# Shaping a minibinder against a DUF4160 protein

How can a small protein grip a surface that is both greasy and charged? This site on a DUF4160 domain-containing protein from Bacteroidales mixes nonpolar side chains with acidic and basic ones, across helices and loops. Burying nonpolar surface is favorable, but burying an unpaired charge is costly, and a 64-residue binder must balance the two.

Target sequence: MNDKILTFEEYTVSDEFLSKHRLDEMATISRPTDNIPRKTKVIVYGENDEQGTKTPHFHVQIDNGDIELEIKFEHIKNMDIWRTKNNYPKSWNGITDVRDRIVEWFDEVSKKNFGVSNLKRMIMAWNDGNPTNEIDEQFTE

Starting binder: QRRKLKLSSKEEKNAIKQIVDFIENGGGVSEDDDDVYDEEEIKEMYKQMRILLKFIIEAIKQQQ

Structure prediction before any mutation:
Amino acid sequence: MNDKILTFEEYTVSDEFLSKHRLDEMATISRPTDNIPRKTKVIVYGENDEQGTKTPHFHVQIDNGDIELEIKFEHIKNMDIWRTKNNYPKSWNGITDVRDRIVEWFDEVSKKNFGVSNLKRMIMAWNDGNPTNEIDEQFTE
Amino acid sequence: QRRKLKLSSKEEKNAIKQIVDFIENGGGVSEDDDDVYDEEEIKEMYKQMRILLKFIIEAIKQQQ
């Protein structure tokens, strides 16, 4: 009876909010309080912010952006590095603590995430910013 | 045919409640929380909330 019904108030608030806070650029998914080593940020770009191939992927900036890795969503189980800034590094050697923490972090939730895991937020951010190349598969169990 | 990202009914209801609470409190995070968010962090929370809310509304429309 009351399943899946949006109230008039919920629709009114969401329309006003959406028109007021349009987002068409990058989304930094990680927060400093997520305790990812080496000042790491996990970032998803929209198609208006990034030139090139539209394969679903995200960026990992390490050491305040001195290192930047691109990783395809389809490769999150092993975190294969797809592309790098300045063709460096070639592997996770010496930074596996960052990789391992990100893999653990994918499933974490907090009140700041409105009860949604970080990986789900990354997928939603990709699809919002890349409507012509949405992710077709769920990467959660 | 293809499996797309879905939120469970519990996740969806909880997310809507937290979004409404966040908006009604003028962007405040917690009614009893002493956390202070700087402007950049609040801006990122609005970005994330907008993305999530759009996803939920579209998912509900598809169920009709």
């Amino acid at each position: 009876m009351n399943d899946k019904i949006l109230t008039f108030e919920e629709y009114t608030v969401s329309d006003e909010f959406l028109s007021k806070h349009r987002l068409d650029e990058m989304a930094t998914i990680s927060r400093p309080t997520d305790n990812i080593p080496r000042k790491t940020k996990v970032i998803v770009y929209g198609e208006n912010d990034e030139q090139g191939t539209k394969t679903p992927h995200f960026h990992v900036q390490i050491d305040n952006g001195d290192i930047e890795l691109e990783i395809k969503f389809e490769h999150i189980k092993n975190m294969d590095i797809w592309r790098t800034k300045n063709n460096y590094p070639k592997s996770w050697n010496g930074i596996t603590d960052v990789r391992d923490r990100i893999v653990e972090w994918f499933d974490e939730v907090s009140k700041k995430n409105f009860g949604v895991s970080n990986l789900k937020r990354m997928i939603m951010a990709w699809n919002d910013g890349n409507p012509t190349n949405e992710i077709d598969e769920q990467f959660t169990e | 045919q293809r499996r797309k990202l879905k939120l469970s009914s519990k996740e969806e209801k909880n997310a809507i409640k937290q979004i409404v609470d966040f908006i009604e409190n003028g962007g405040g995070v917690s009614e009893d929380d002493d956390d202070v968010y700087d402007e950049e962090e609040i801006k990122e929370m609005y970005k994330q909330m907008r993305i999530l809310l759009k996803f939920i509304i579209e998912a509900i429309k598809q169920q009709q």

All structures and binding effects here are computed, and none has been tested by experiment. Each mutant changes the binder and is compared with the incumbent, the best design so far, which at first is the starting binder.

## Mutant 1

What happens on changing glutamate 41 to lysine, glutamine 48 to methionine and isoleucine 60 to valine, all in the second helix?

Result: The mutant ranks far lower, with no reliable binding pose. Methionine cannot reproduce Gln48's hydrogen bond to target Arg121, and Lys41 may be repelled by target Arg31. Valine also shortens a side chain resting on target Leu6. Any of these could contribute.

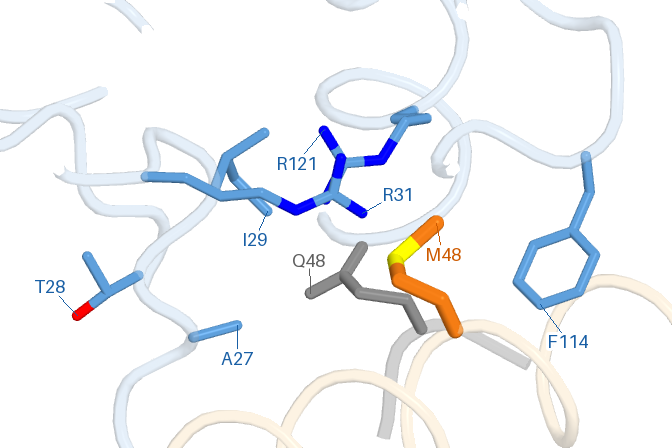
Glutamine 48 to methionine near target Arg31, Phe114 and Arg121, with the old side chain gray, the new one orange and target residues blue. The close-ups each come from a single predicted structure, whose polar contacts are dashed; the text goes by what most predictions agree on, which may be fewer bonds.

## Mutant 2

How does the binder fare with glutamate 24 to aspartate, arginine 50 to histidine and leucine 52 to arginine?

Result: Predicted binding is much weaker, and no convincing complex forms. The incumbent's Arg50 hydrogen-bonds to the backbone of target His21 and Arg22, a reach histidine may lack. Leu52 lies against target Phe114, Val116 and Met124, probably a poor home for a charge. Glu24 has no lasting contact.

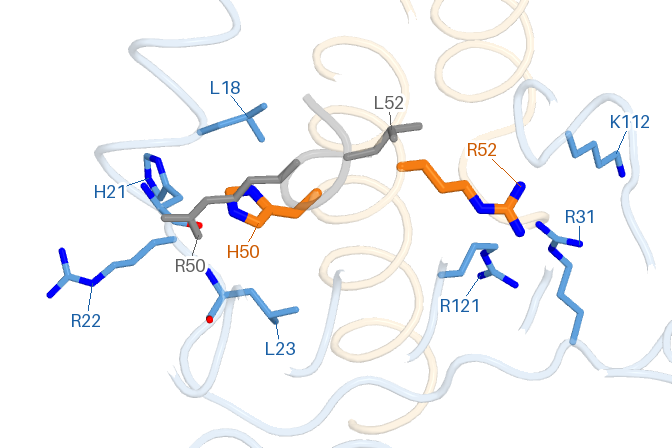
Arginine 50 to histidine and leucine 52 to arginine, with target His21, Arg22 and Arg121.

## Mutant 3

What follows from lysine 4 to leucine, in the opening loop, and alanine 15 to arginine, in the first helix?

Result: It ranks far worse, and its placement is uncertain. Lys4 only grazes target Glu134, Asp136 and Gln138, while Ala15 grazes target Phe114 and Val116. Arginine might crowd that nonpolar pair, but such light contacts explain little.

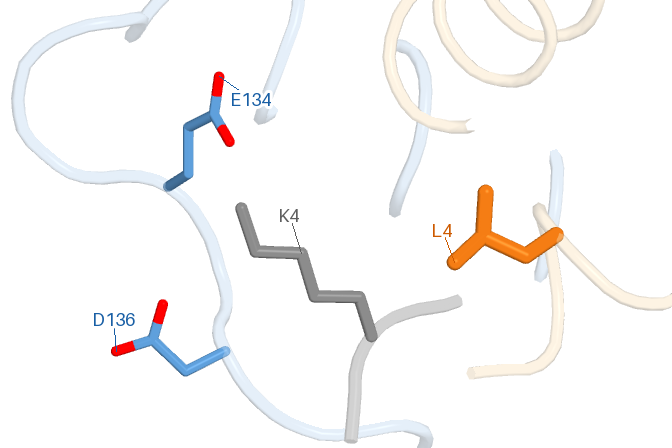
Lysine 4 to leucine near target Glu134 and Asp136, with the mutant laid onto the incumbent's pose.

## Mutant 4

What is the effect of asparagine 14 to alanine with glutamate 41 to glycine?

Result: This is a much poorer predicted binder, lacking a dependable pose. Asn14 merely brushes target Phe114 and Gly115, as Glu41 does target Arg31. The contacts leave the drop unexplained, though glycine could loosen the second helix.

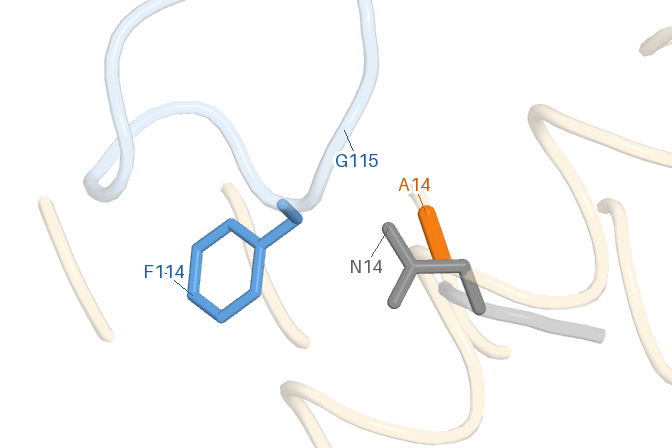
Asparagine 14 to alanine beside target Phe114 and Gly115.

## Mutant 5

Where do tyrosine 46 to isoleucine and methionine 49 to glutamine, in the second helix, leave the design?

Result: It ranks far lower and finds no clear seat on the target. Both original side chains lean on target Phe17, and Met49 also meets target Phe114. A polar amide plausibly suits these rings less well than methionine, although losing tyrosine may matter too.

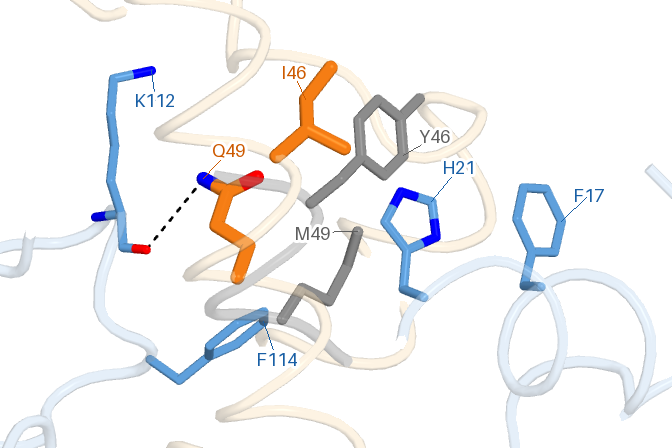
Tyrosine 46 to isoleucine and methionine 49 to glutamine, with target Phe17 and Phe114.

## Mutant 6

What comes of lysine 47 to tryptophan and leucine 53 to asparagine?

Result: The pair is expected to hurt binding. Where Lys47 skims the surface, Trp47 rests on target Leu23, Ala27, Ile29 and Ala125. Position 53 moves from target Ser14 to Leu18. As the binder shifts, its Glu44 gains a salt bridge to target Arg31, but its Arg3 loses a backbone hydrogen bond to target Glu137 and its Met49 leaves target Phe17. The new contacts apparently fail to cover the costs.

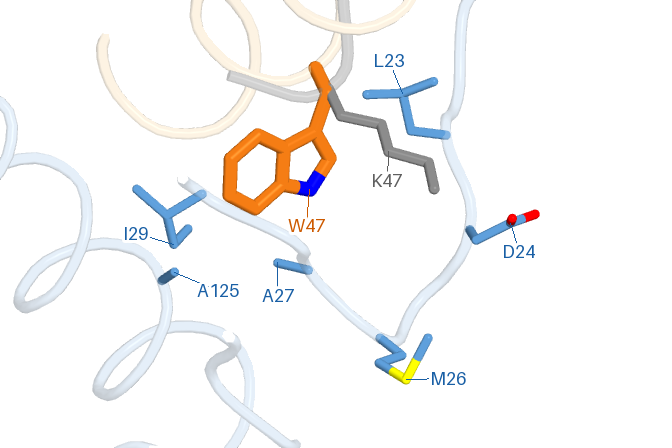
Lysine 47 to tryptophan among target Leu23, Ala27, Ile29 and Ala125.

## Mutant 7

How do glutamate 44 to glutamine, methionine 49 to glutamate and glutamine 63 to aspartate compare with the incumbent?

Result: Predicted binding is far weaker, with no trustworthy pose. Glu44 and Gln63 hardly reach the target. The likelier cause is a charge replacing Met49 against target Phe17 and Phe114, though that change is not tested alone.

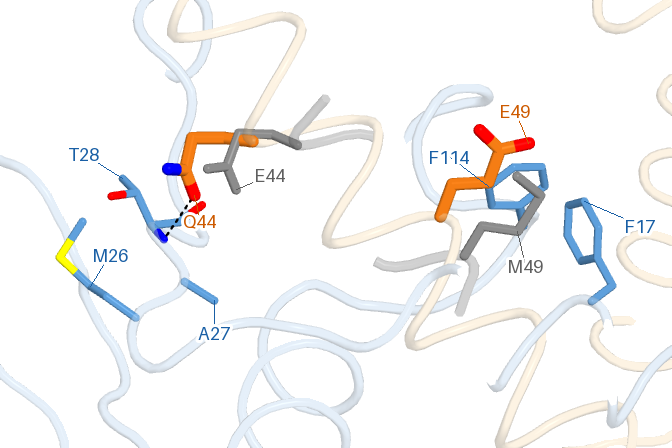
Methionine 49 to glutamate and glutamate 44 to glutamine, with target Phe17, Thr28 and Phe114.

## Mutant 8

What happens with glutamine 18 to asparagine, isoleucine 23 to valine and glutamate 41 to aspartate?

Result: The mutant ranks far higher and becomes the incumbent, carrying all three changes forward. Like glutamine, Asn18 lies against target Phe114, but it adds a hydrogen bond to that residue's backbone, perhaps because the shorter side chain positions the amide better. Position 23 stays out of contact, and Asp41 only brushes target Arg31 and Pro32.

The binder also resettles. Its Asp35 forms a salt bridge with target Lys112, its Glu44 meets target Thr28 and its Met45 meets target Arg31. No single change can claim the gain.

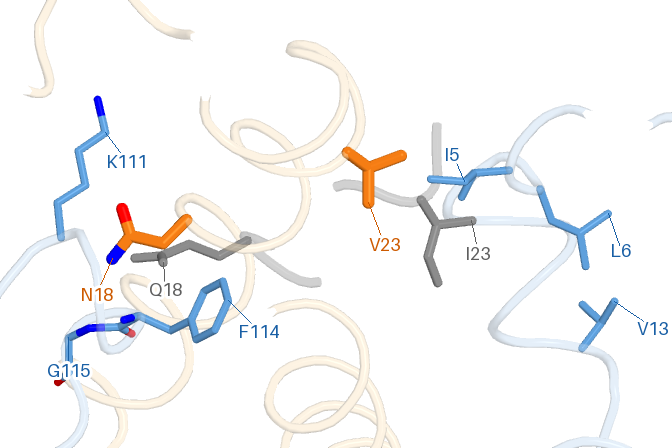
Glutamine 18 to asparagine and isoleucine 23 to valine, with target Lys111, Phe114 and Gly115.

## Mutant 9

What do arginine 3 to serine, leucine 5 to valine and glutamate 44 to aspartate do together?

Result: They give a much poorer predicted binder. The pose shifts, and Asp44 lacks Glu44's hydrogen bond to the backbone of target Thr28, possibly through shorter reach. Val5 keeps leucine's partners, target Lys120, Ile123 and Met124, but may fill the space less well. Position 3 remains peripheral.

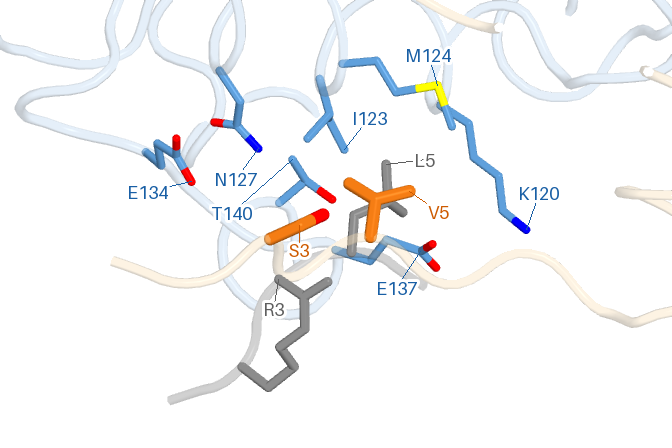
Leucine 5 to valine and arginine 3 to serine, with target Lys120, Ile123, Met124 and Glu137.

## Mutant 10

How does the design respond to glutamate 24 to lysine and, in the central loop, aspartate 35 to glutamate?

Result: It ranks lower. Glu35 keeps the salt bridge to target Lys112 but loses aspartate's packing against that residue and target Thr33. In the shifted pose, binder Met45 leaves target Arg31. Position 24 makes no lasting contact, though its charge reversal could act indirectly.

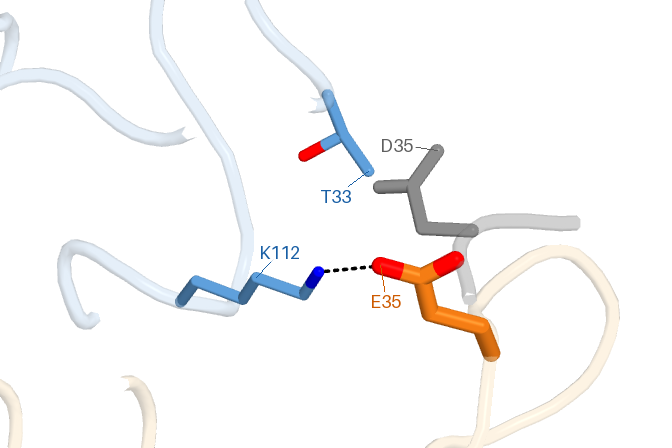
Aspartate 35 to glutamate beside target Thr33 and Lys112.

## Mutant 11

What about isoleucine 57 to valine and lysine 61 to valine, late in the second helix?

Result: The ranking is essentially unchanged, and the incumbent stays. Both positions touch the target in the starting design, but neither does so consistently in the incumbent or this mutant, which probably explains the tolerance.

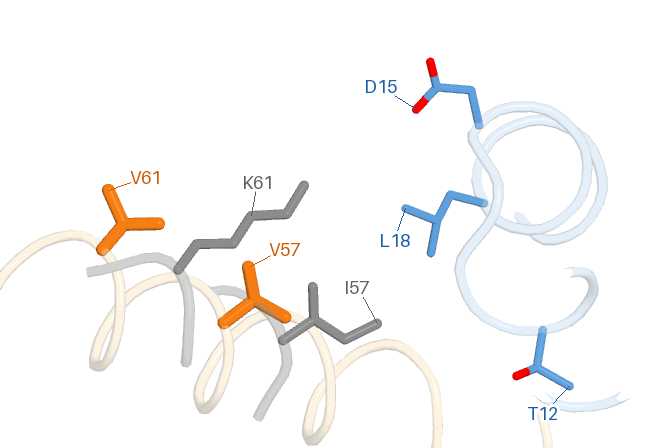
Isoleucine 57 to valine and lysine 61 to valine, with target Thr12, Asp15 and Leu18.

## Mutant 12

What follows from glutamate 11 to methionine, isoleucine 51 to glutamate and leucine 52 to lysine?

Result: Predicted binding is far weaker, and the pose is unresolved. Methionine cannot keep Glu11's salt bridge to target Lys120. Ile51 and Leu52 both cover target Met124, so charging them probably spoils a nonpolar patch. Glu51 might also repel target Asp128.

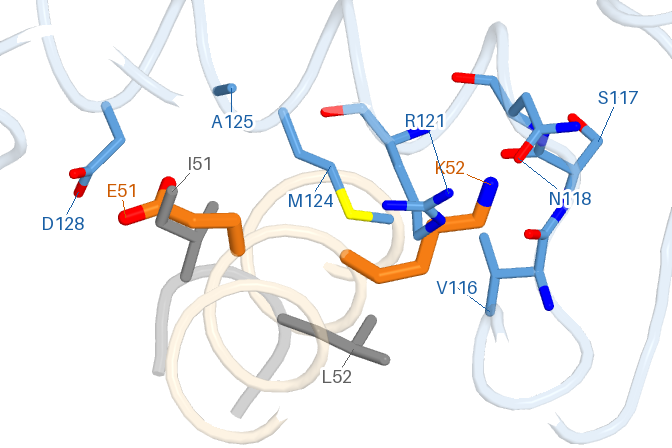
Isoleucine 51 to glutamate and leucine 52 to lysine near target Val116, Met124 and Asp128, with the mutant laid onto the incumbent's pose.

## Mutant 13

What is the effect of lysine 4 to arginine with phenylalanine 22 to tryptophan?

Result: The mutant ranks much worse. Arg4 loses lysine's faint contacts with target Glu134 and Glu137. Trp22 still meets target Phe114, but the binder moves and its Leu7 leaves target Val116 and Met124. The larger ring may be displacing the binder.

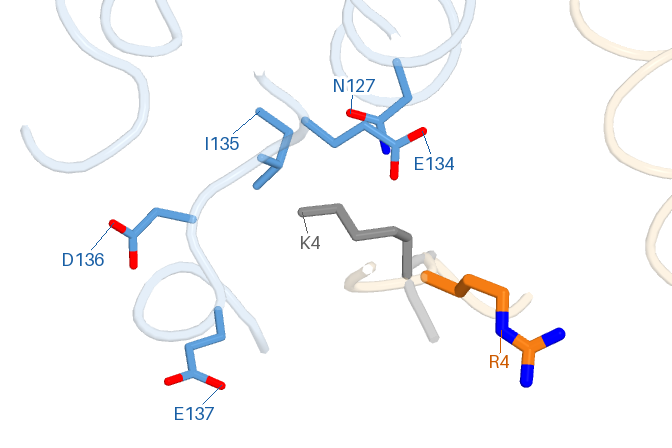
Lysine 4 to arginine near target Glu134, Asp136 and Glu137.

## Mutant 14

How do isoleucine 19 to valine, methionine 49 to lysine and lysine 61 to alanine fare?

Result: They are expected to hurt binding badly, and no credible pose emerges. Ile19 and Met49 both press on target Phe114, while Lys61 is out of contact. Glutamine, glutamate and lysine at 49 all accompany large drops, suggesting a preference for nonpolar character, though other changes are always present.

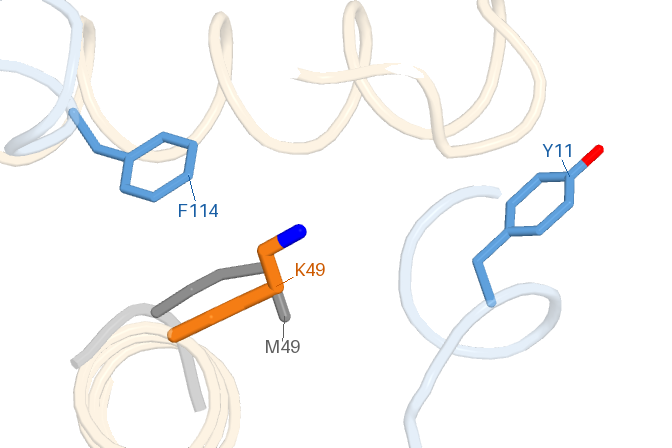
Methionine 49 to lysine with target Tyr11 and Phe114.

## Mutant 15

What comes of isoleucine 16 to asparagine, valine 23 to alanine and glutamine 48 to glutamate?

Result: It ranks far lower, with no well-defined complex. Asparagine replaces a nonpolar side chain resting on target Phe8. The incumbent's Gln48 hydrogen-bonds to target Arg121 and the backbone of target Thr28, and glutamate cannot donate such bonds. Val23 has no lasting target contact, but trimming it and Ile16 might weaken the binder's fold.

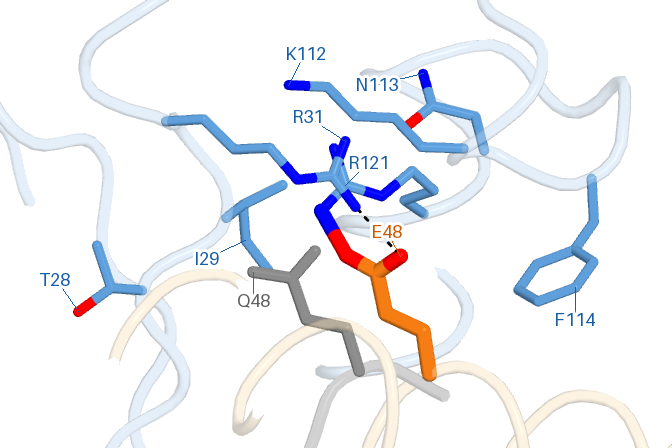
Glutamine 48 to glutamate near target Thr28, Ile29 and Arg121.

## Mutant 16

What happens with aspartate 35 to glutamate and glutamine 48 to phenylalanine?

Result: This is a better predicted binder and the new incumbent, so both changes carry forward. Phe48 trades glutamine's hydrogen bonds for packing against target Asn113, Phe114, Val116, Arg121 and Met124. Glu35 gives up aspartate's salt bridge to target Lys112, but in the shifted pose binder Asp41 supplies one. Binder Glu44 also pairs with target Arg121, and binder Met45 reaches target Phe114.

Glu35 appears in the lower-ranked mutant 10 as well, so Phe48 is the likelier contributor, though it is not isolated. Given mutant 1's methionine, ring shape may matter beyond greasiness.

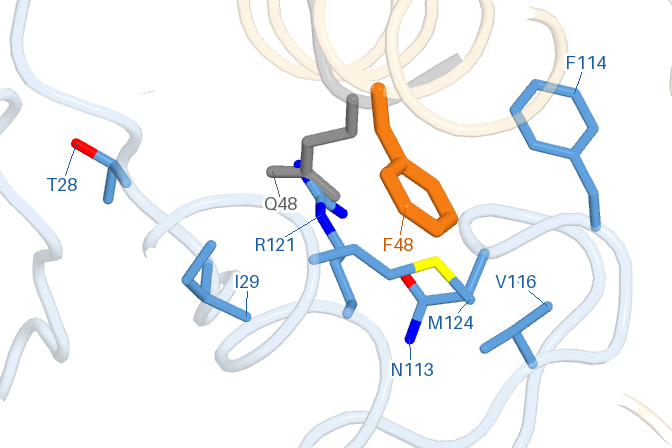
Glutamine 48 to phenylalanine among target Phe114, Val116, Arg121 and Met124.

## Mutant 17

Where do glycine 26 to glutamate, in the central loop, and tyrosine 46 to arginine leave the design?

Result: It ranks about level with the incumbent, which is retained. Neither position holds a target contact before or after, so the new charges probably remain in water. Tyr46's starting contact with target Phe17 is already absent in the incumbent.

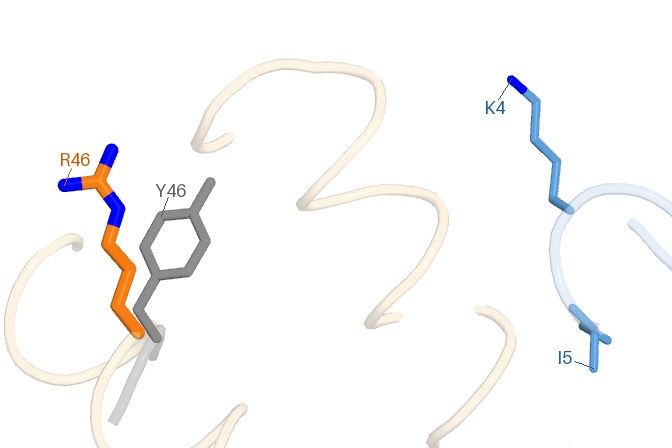
Tyrosine 46 to arginine with target Lys4 and Ile5.

## Mutant 18

What follows from glutamate 11 to arginine, alanine 15 to glutamate and lysine 47 to aspartate?

Result: Predicted binding is much weaker. Arg11 replaces the salt bridge to target Lys120 with neighboring positive charges, and Glu15 sits against nonpolar target Val116. Asp47 exchanges lysine's hydrogen bond to the backbone of target Met26 for a salt bridge to target Arg22, but lies near negative target Glu25. The binder shifts, and its Leu5 leaves target Lys120, Ile123 and Met124. Repulsion and lost packing plausibly outweigh the new contacts.

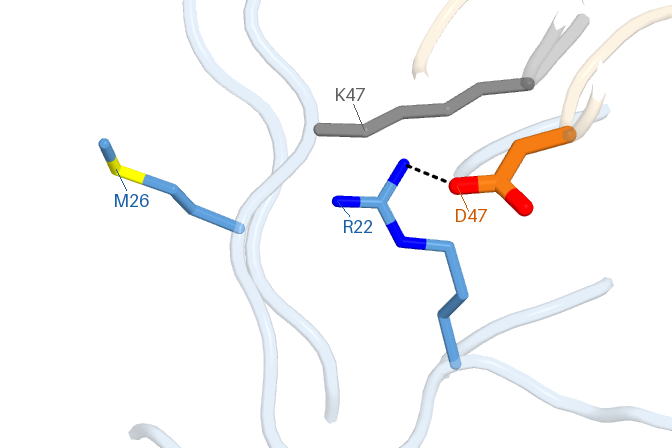
Lysine 47 to aspartate with target Arg22 and Met26.

## What the target wants

The best design is mutant 16, which ranks far higher than the start and has a confidently predicted interface. It carries Asn18, Val23, Glu35, Asp41 and Phe48.

Final binder: QRRKLKLSSKEEKNAIKNIVDFVENGGGVSEDDDEVYDEEDIKEMYKFMRILLKFIIEAIKQQQ

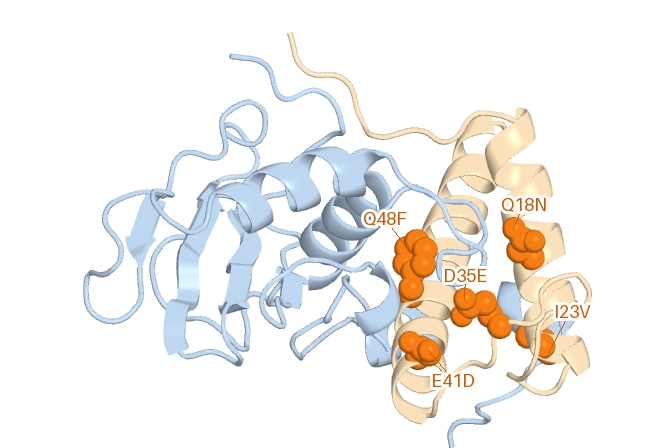
The final complex, with the target pale blue, the binder pale orange and side chains that differ from the start as orange spheres.

Because the changes come in groups, preferences at single positions are inferences. The predictions favor nonpolar cover for target Phe114, Val116 and Met124. Binder Ile19, Phe22, Met45 and Met49 gather on the target's Phe114, while binder Leu5, Leu7, Ile51 and Phe55 meet its Met124. The binder's Phe48 and Leu52 span this whole patch.

Around it, the predictions favor matched charges: binder Glu11 with target Lys120, binder Asp41 with target Lys112, binder Glu44 with target Arg121, and binder Lys54 with target Asp128. Binder Asn18, Glu44, Lys47 and Arg50 offer polar groups that reach the target's backbone.

The predictions disfavor polar or charged replacements at binder positions 49, 51 and 52, loss of the acid at 11, shorter side chains at 5 and 44, and a larger ring at 22. Positions 26, 46, 57 and 61, out of contact in the later poses, appear to tolerate change.